User: The target is bacterial S-adenosylmethionine decarboxylase proenzyme.

Target sequence: MPEHSPVGRHILLELSGCSAALLRSEEQLECLLVEGARAGGATVVSSHFHGFEPQGVSGVVVIAESHVTIHTWPEHGYAAVDVFTCGEHLVADCVGDEVVARLRADHVKRTVVNRAPAGSDVLPPVSQNVEGACYA

Starting binder sequence: MSLEEIARVAEEIKDYPDYKERAEELFKEYFDDPDLELAEAVALEDDGGDRIFVVFLRYRRGGRWIPEVIVFRIRA

Predicted structure:
């Protein structure tokens, strides 16, 4: 049981070795991320995906208090996923695990960033500037 | 685009009934940049009355387009 939590938790996932065909498909990615969010215990509000020219998909699954985002580079077999939740650390972790399993990457790099108000006794934030990372 | 600029757009559009179109206008007004493309914007209200804005964009840096998605949530 959490007694003290930061105000938000980002799980940054860098997935390599994904299927290029999967990473091009808005429809498959939307289904996969929505299913992953639900399986991880999130309440899905909506989902929105956009395919860029010549290829690559950006998408978001809006959940009750946060969101899951994805950006894909099919030409590199690479996807960047950010799972953000406010105050629900276990949901973020579970959603991350479910999305990773569904994307079937050869390699996954996971970075956790906790966010807290200035002057808080909560854990110091871990922040990264990541190429292609979204503002969130 | 900075977080402050993004937050200013979200604050300005929160009470407009046509805020999807207003968000697009404001992004162009704040950012007259040929290296920035607004691809899609979505606005919705959840069951709790929170307003949610999703903006898909990309920007060009070093000759490459970098995708970005921005999600605002404004509590009722």
């Amino acid at each position: 049981m959490p007694e003290h939590s930061p105000v938000g938790r980002h799980i940054l996932l860098e997935l390599s070795g994904c299927s290029a065909a999967l990473l091009r498909s808005e429809e498959q990615l939307e289904c996969l991320l929505v299913e992953g969010a639900r399986a991880g215990g999130a309440t899905v509000v909506s989902s929105h995906f956009h395919g860029f020219e010549p290829q690559g998909v950006s998408g978001v699954v809006v959940i009750a208090e946060s969101h899951v985002t994805i950006h894909t580079w099919p030409e590199h077999g690479y996807a960047a996923v950010d799972v953000f939740t406010c105050g629900e650390h276990l949901v973020a972790d579970c959603v991350g695990d479910e999305v990773v399993a569904r994307l079937r990457a050869d390699h996954v790099k996971r970075t956790v960033v906790n966010r807290a108000p200035a002057g808080s006794d909560v854990l110091p934030p871990v922040s990264q500037n990541v190429e292609g990372a979204c503002y969130a | 685009m900075s977080l402050e600029e993004i937050a200013r757009v979200a604050e300005e559009i929160k009470d407009y009934p046509d805020y999807k179109e207003r968000a697009e206008e404001l992004f162009k007004e704040y950012f007259d940049d040929p290296d920035l493309e607004l691809a899609e914007a979505v606005a919705l209200e959840d069951d709790g009355g929170d307003r949610i804005f999703v903006v898909f964009l990309r920007y060009r840096r070093g000759g490459r387009w970098i995708p970005e998605v921005i999600v605002f949530r404004i509590r009722a």

Reply: All structures and binding effects here are model predictions, and experiments might show otherwise.

User: Can the binder mutations V42→R, I52→V and P67→D be regarded as beneficial for engaging the target?

Reply: No, they are predicted to be highly detrimental, leaving no reliable pose. In the starting binder, V42 rests on target H48, I52 on target V62, and P67 on target H71 and W73. Putting charges at two of these nonpolar contacts and shortening the third plausibly undermines the packing.

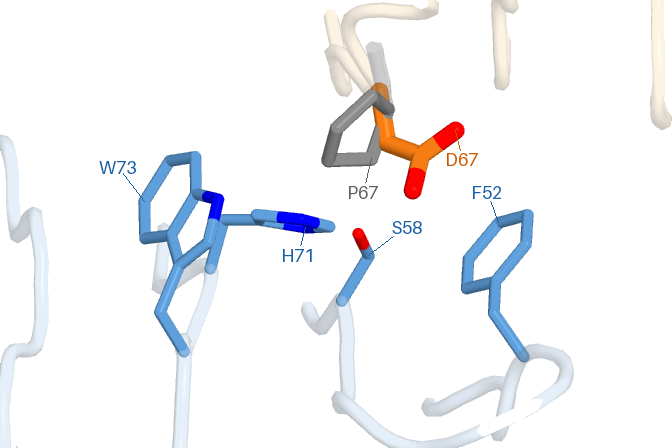
P67→D near target F52, S58, H71 and W73, with the old side chain gray, the new one orange and target residues blue. Each close-up shows one of several predicted models, with close polar atoms joined by dashes; the text counts only contacts that most of the models share.

User: Is the candidate with E40→Q, R58→F and E68→F predicted to bind more strongly?

Reply: No, it appears to bind far more weakly, and its placement is uncertain. Binder E40 hydrogen-bonds to target H50, while binder R58 lies against target F52 and hydrogen-bonds to the E53 backbone. Phenylalanine cannot supply that bond, which may contribute. Binder E68 only grazes the target.

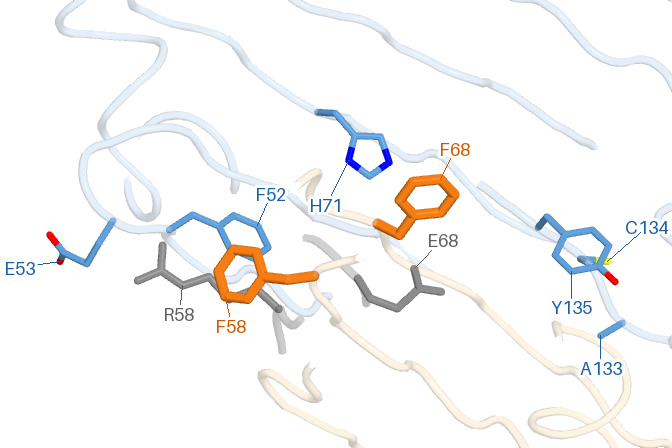
E68→F and R58→F with target F52, E53, H71 and Y135.

User: Do V42→A and F56→E enhance affinity over the incumbent?

Reply: No, predicted affinity is greatly diminished, with no dependable pose. Binder F56 covers target H48, F49, H50, S58 and G59. Burying glutamate there would likely be costly, and alanine at binder position 42 offers target H48 less surface.

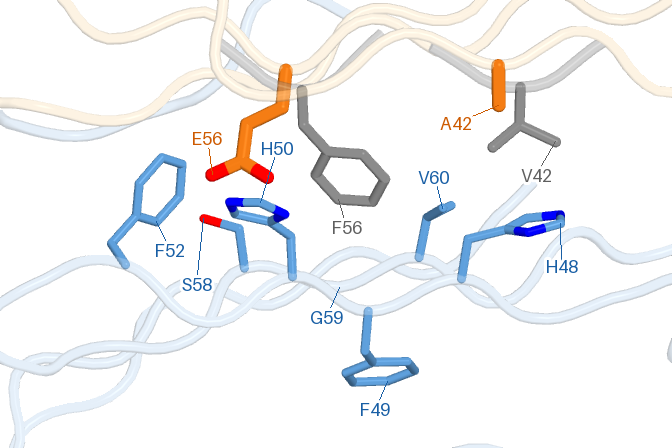
F56→E and V42→A laid onto the earlier pose, with target H48, F49, H50 and S58.

User: Do A39→Y, V42→D, R73→E and R75→Q tend to improve or spoil binding?

Reply: They spoil it badly in the prediction, and no clear pose emerges. Binder A39 fits against target H50 and F52, where tyrosine may be too large. Binder R73 hydrogen-bonds to the backbone of target I63, A64 and S66, a donor role glutamate cannot fill. Binder position 42 also turns charged, while R75 has little contact to lose.

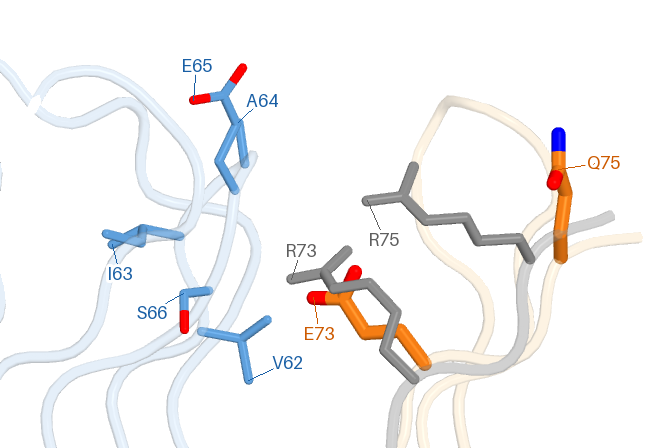
R73→E and R75→Q beside target I63, A64, E65 and S66.

User: If V9→E, E40→K and F56→I were adopted, would they be worth keeping?

Reply: Yes, predicted binding improves greatly, making this the incumbent. The pose shifts, and binder I56 packs on target H48, F49 and F52. Binder K40 gives up the hydrogen bond to target H50 and only brushes H48 and F49, while position 9 stays off the interface. Isoleucine favors strands and may seat the binder better, but no single mutation can be credited.

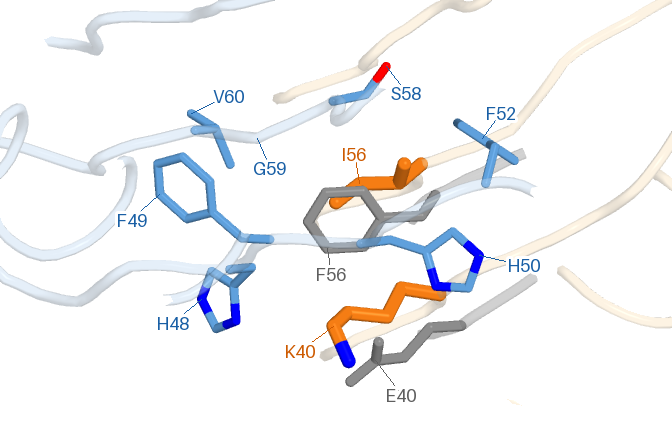
F56→I and E40→K among target H48, F49, H50 and F52.

User: Is a candidate with K40→Q, D46→N and R58→M likely to gain or lose affinity?

Reply: It is likely to lose a great deal, and the model cannot place it reliably. Binder K40 makes only slight contact, and D46 rests on target V45. Methionine at binder position 58 could still cover target F52 but cannot replace arginine's bond to the E53 backbone, one possible cause.

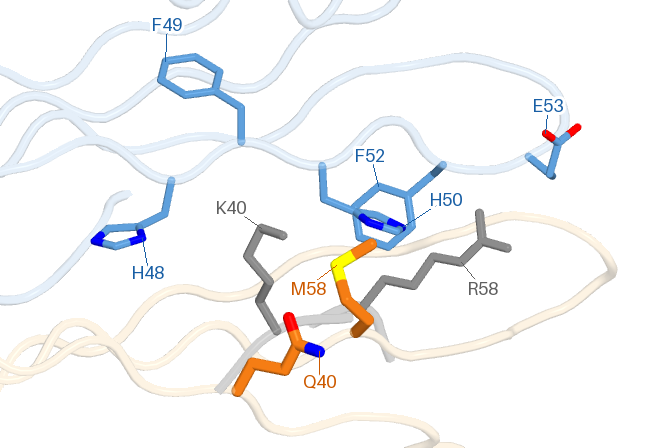
R58→M and K40→Q laid onto the earlier pose, with target H50, F52 and E53.

User: Can L3→G, K40→L, D46→T and I56→S be regarded as beneficial?

Reply: No, they are computed to be severely detrimental, with no trustworthy pose. Serine is small and polar, so it probably cannot replace binder I56 against target H48, F49 and F52. The binder's contact with target V45 could also suffer, and glycine may loosen its first helix.

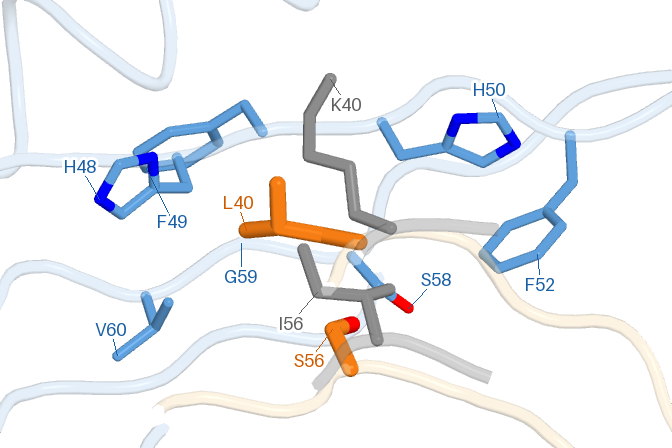
I56→S and K40→L near target H48, F49, H50 and F52.

User: Is the candidate with A7→W, I52→L, I66→R and E68→Y predicted to bind more strongly?

Reply: No, it appears to bind more weakly. The pose shifts, and binder L52 hardly reaches target V62, where isoleucine packs. Binder Y68 picks up target V130, while positions 7 and 66 make no lasting contact. The new contact may not make up for the looser fit on V62.

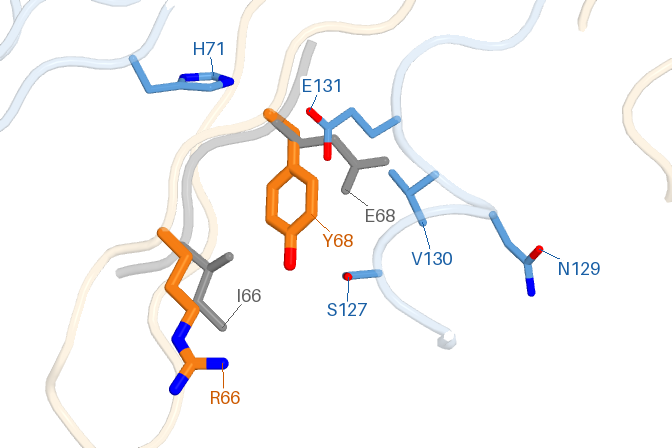
E68→Y and I66→R with target H71, N129, V130 and E131.

User: Do E11→I, R75→P and A76→P enhance affinity over the incumbent?

Reply: No, predicted affinity is comparable, so the incumbent stays. These positions, in the binder's first helix and tail, have no steady hold on the target before or after.

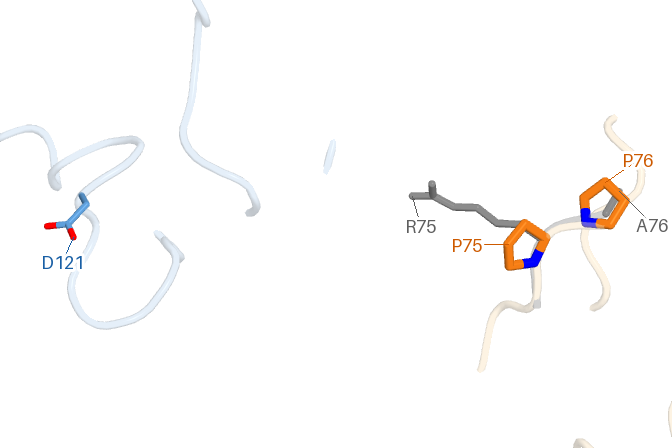
R75→P and A76→P with target D121.

User: Do D32→G, L44→V, G48→K and F72→V tend to improve or spoil binding?

Reply: They tend to improve predicted binding, and all are carried forward. Binder K48 forms a new salt bridge with target E65, and binder I56 extends its packing to target S58. Binder V44 skims target V45, S46 and H48 as leucine does, while positions 32 and 72 stay out of contact. The charge pair is a plausible contributor, though not isolated.

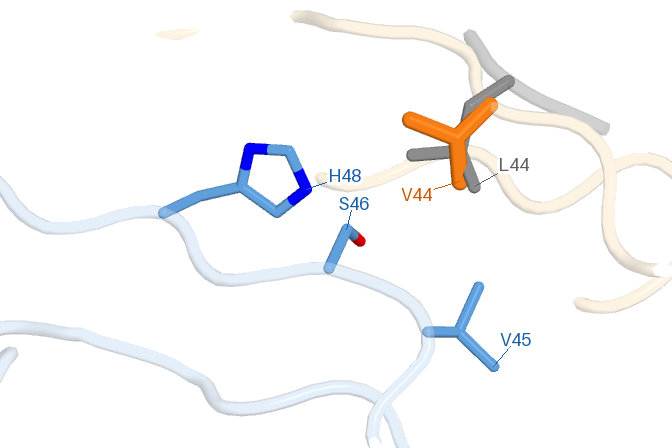
L44→V beside target V45, S46 and H48.

User: Would E21→R and R75→P be worth keeping?

Reply: Not especially; computed binding barely changes, and neither is kept. Both binder positions lack steady target contact in either form, which may be why even a charge reversal passes unnoticed.

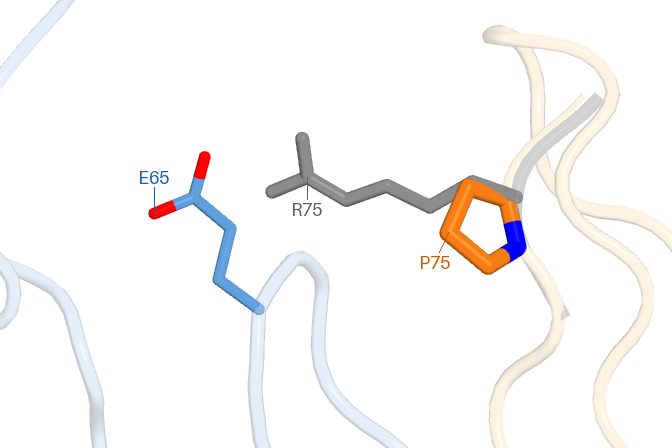
R75→P near target E65.

User: Is a candidate with A39→P, I52→R and V69→I likely to gain or lose affinity?

Reply: A large loss is likely, with no convincing pose. Proline can disrupt the binder strand that holds A39 against target H50 and F52, and arginine brings charge onto nonpolar target V62. Binder V69 sits on target V60, T69 and H71, but whether isoleucine alone would fit is unresolved.

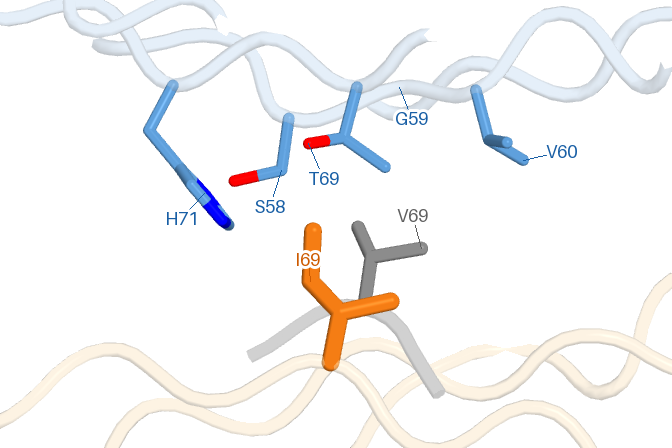
V69→I laid onto the earlier pose, with target V60, T69 and H71.

User: Can A23→V and R75→P be regarded as beneficial?

Reply: Yes, they are predicted to be beneficial, and this candidate becomes the incumbent. Neither binder position holds the target before or after, so contacts do not explain the gain. Earlier candidates containing R75→P are neutral, which hints at an indirect effect of V23 in the second helix without proving it.

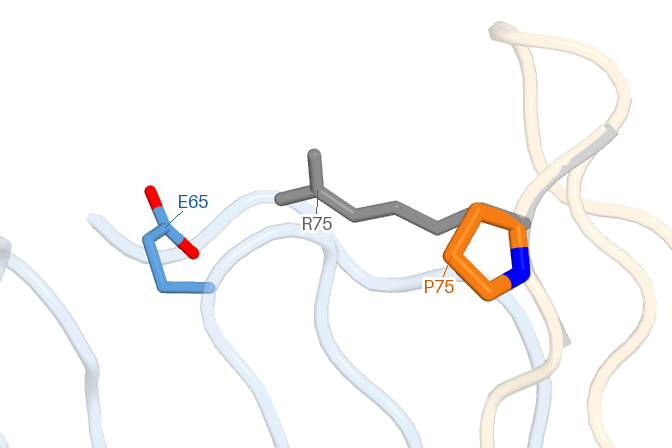
R75→P with target E65.

User: Is the candidate with P17→G and E29→A predicted to bind more strongly?

Reply: No, it appears to bind more weakly. Both binder positions are off the interface in either form, so contacts offer no explanation. Trading rigid proline for flexible glycine might loosen the loop between the helices.

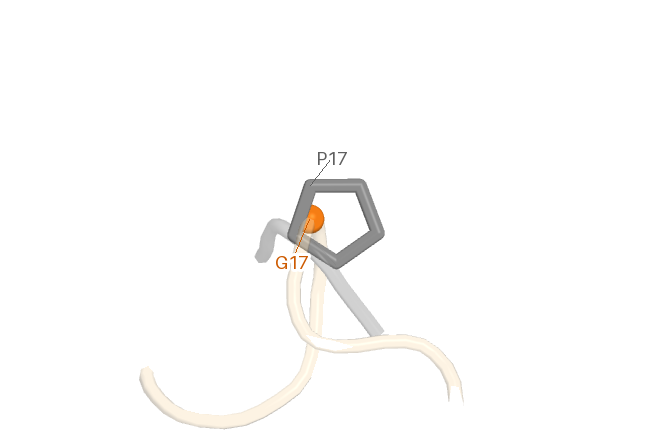
P17→G, with no target residue close enough to draw.

User: Do E29→A and R51→K enhance affinity over the incumbent?

Reply: No, modelled affinity is comparable, and the incumbent stands. Neither the old nor the new side chains engage the target. Since E29→A is tolerated here, P17→G becomes the likelier cause of the previous loss.

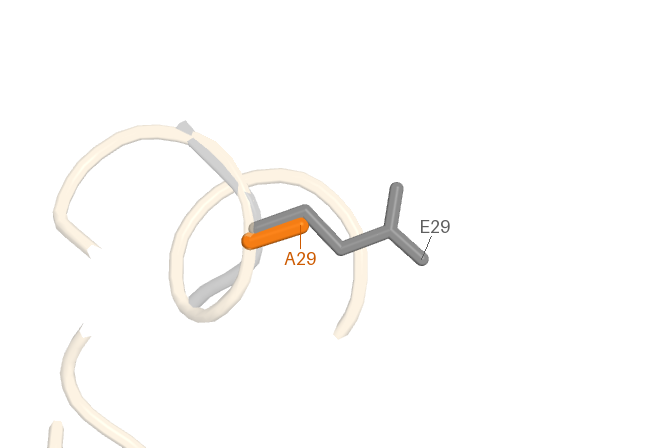
E29→A, with the old binder laid onto the new pose and no target residue close enough to draw.

User: Do Y16→R and E24→K tend to improve or spoil binding?

Reply: They seem to do neither in the prediction, and are not retained. These binder loop and helix positions form no lasting target contacts, so the added positive charge apparently finds no partner.

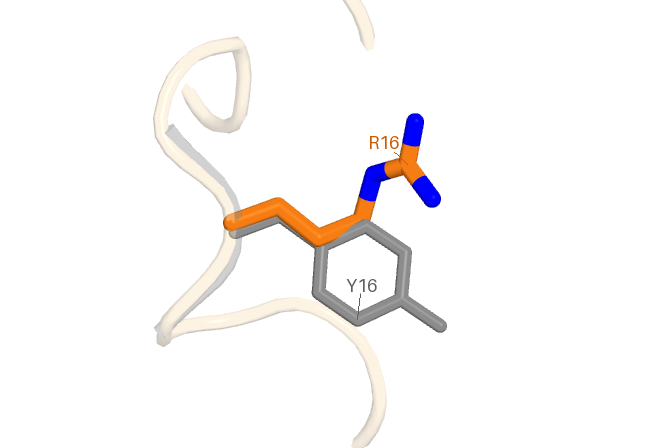
Y16→R, with the old binder laid onto the new pose and no target residue near enough to show.

User: Would E37→K, R58→K and R73→D be worth keeping?

Reply: No, predicted binding declines. Binder K37 loses the packing that glutamate makes on target F52. Binder K58 still lies on F52 but drops the bond to the E53 backbone, and binder D73 loses arginine's bond to the target I63 backbone. Any of these losses could matter.

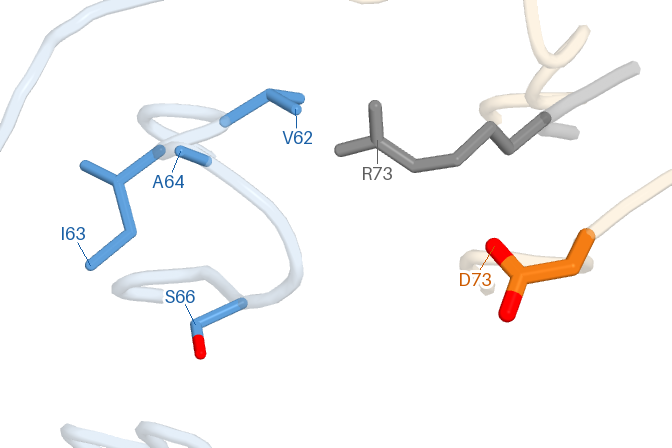
R73→D beside target V62, I63, A64 and S66.

User: Is a candidate with V54→Q and V71→D likely to gain or lose affinity?

Reply: It is likely to lose heavily, and no well-defined pose remains. In the incumbent, binder V54 packs on target H48 and binder V71 on target H67. Polar replacements probably pay to shed water there, and aspartate also suits a strand poorly.

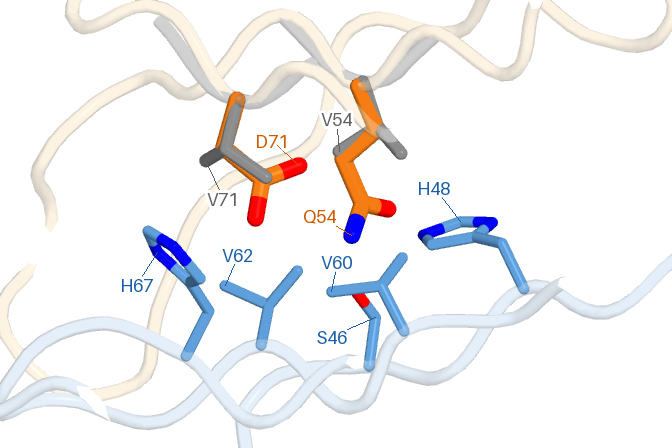
V54→Q and V71→D laid onto the earlier pose, with target H48, V60, V62 and H67.

User: Which design is best overall, and what does this target want from a binder?

Reply: The best carries V9→E, A23→V, D32→G, E40→K, L44→V, G48→K, F56→I, F72→V and R75→P. It is predicted to bind far better than the start, with a confidently modelled interface.

Final binder sequence: MSLEEIAREAEEIKDYPDYKERVEELFKEYFGDPDLELAKAVAVEDDKGDRIFVVILRYRRGGRWIPEVIVVRIPA

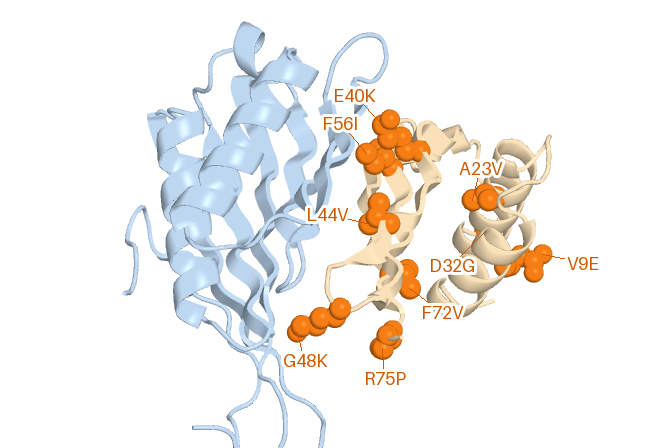
The whole final complex, with the target pale blue, the binder pale orange and side chains that differ from the start as orange spheres.

The predictions favor binder strands that lay compact nonpolar side chains across the target's sheet. Binder I56 covers target H48, F49, H50, F52 and S58, flanked by A39 on H50 and F52, and by V42 and V54 on H48. Binder I52 meets target V62, P67 meets H71 and W73, V69 meets G59, V60, T69 and H71, and V71 meets H67.

Around that patch, they favor arginine at binder positions 58 and 73, donating hydrogen bonds to the backbone of target E53 and I63. Binder E37 and D46 add packing on target F52 and V45. Lysine at binder position 48 arrives with a gain, although its salt bridge to target E65 is not among the final design's steady contacts.

Candidates fare worse in the predictions when they put charged or polar residues into the nonpolar patch, replace either arginine, or place proline at binder position 39. Changes away from the interface are often neutral but can help or hurt. Because the mutations come in groups, each single-position preference remains an inference.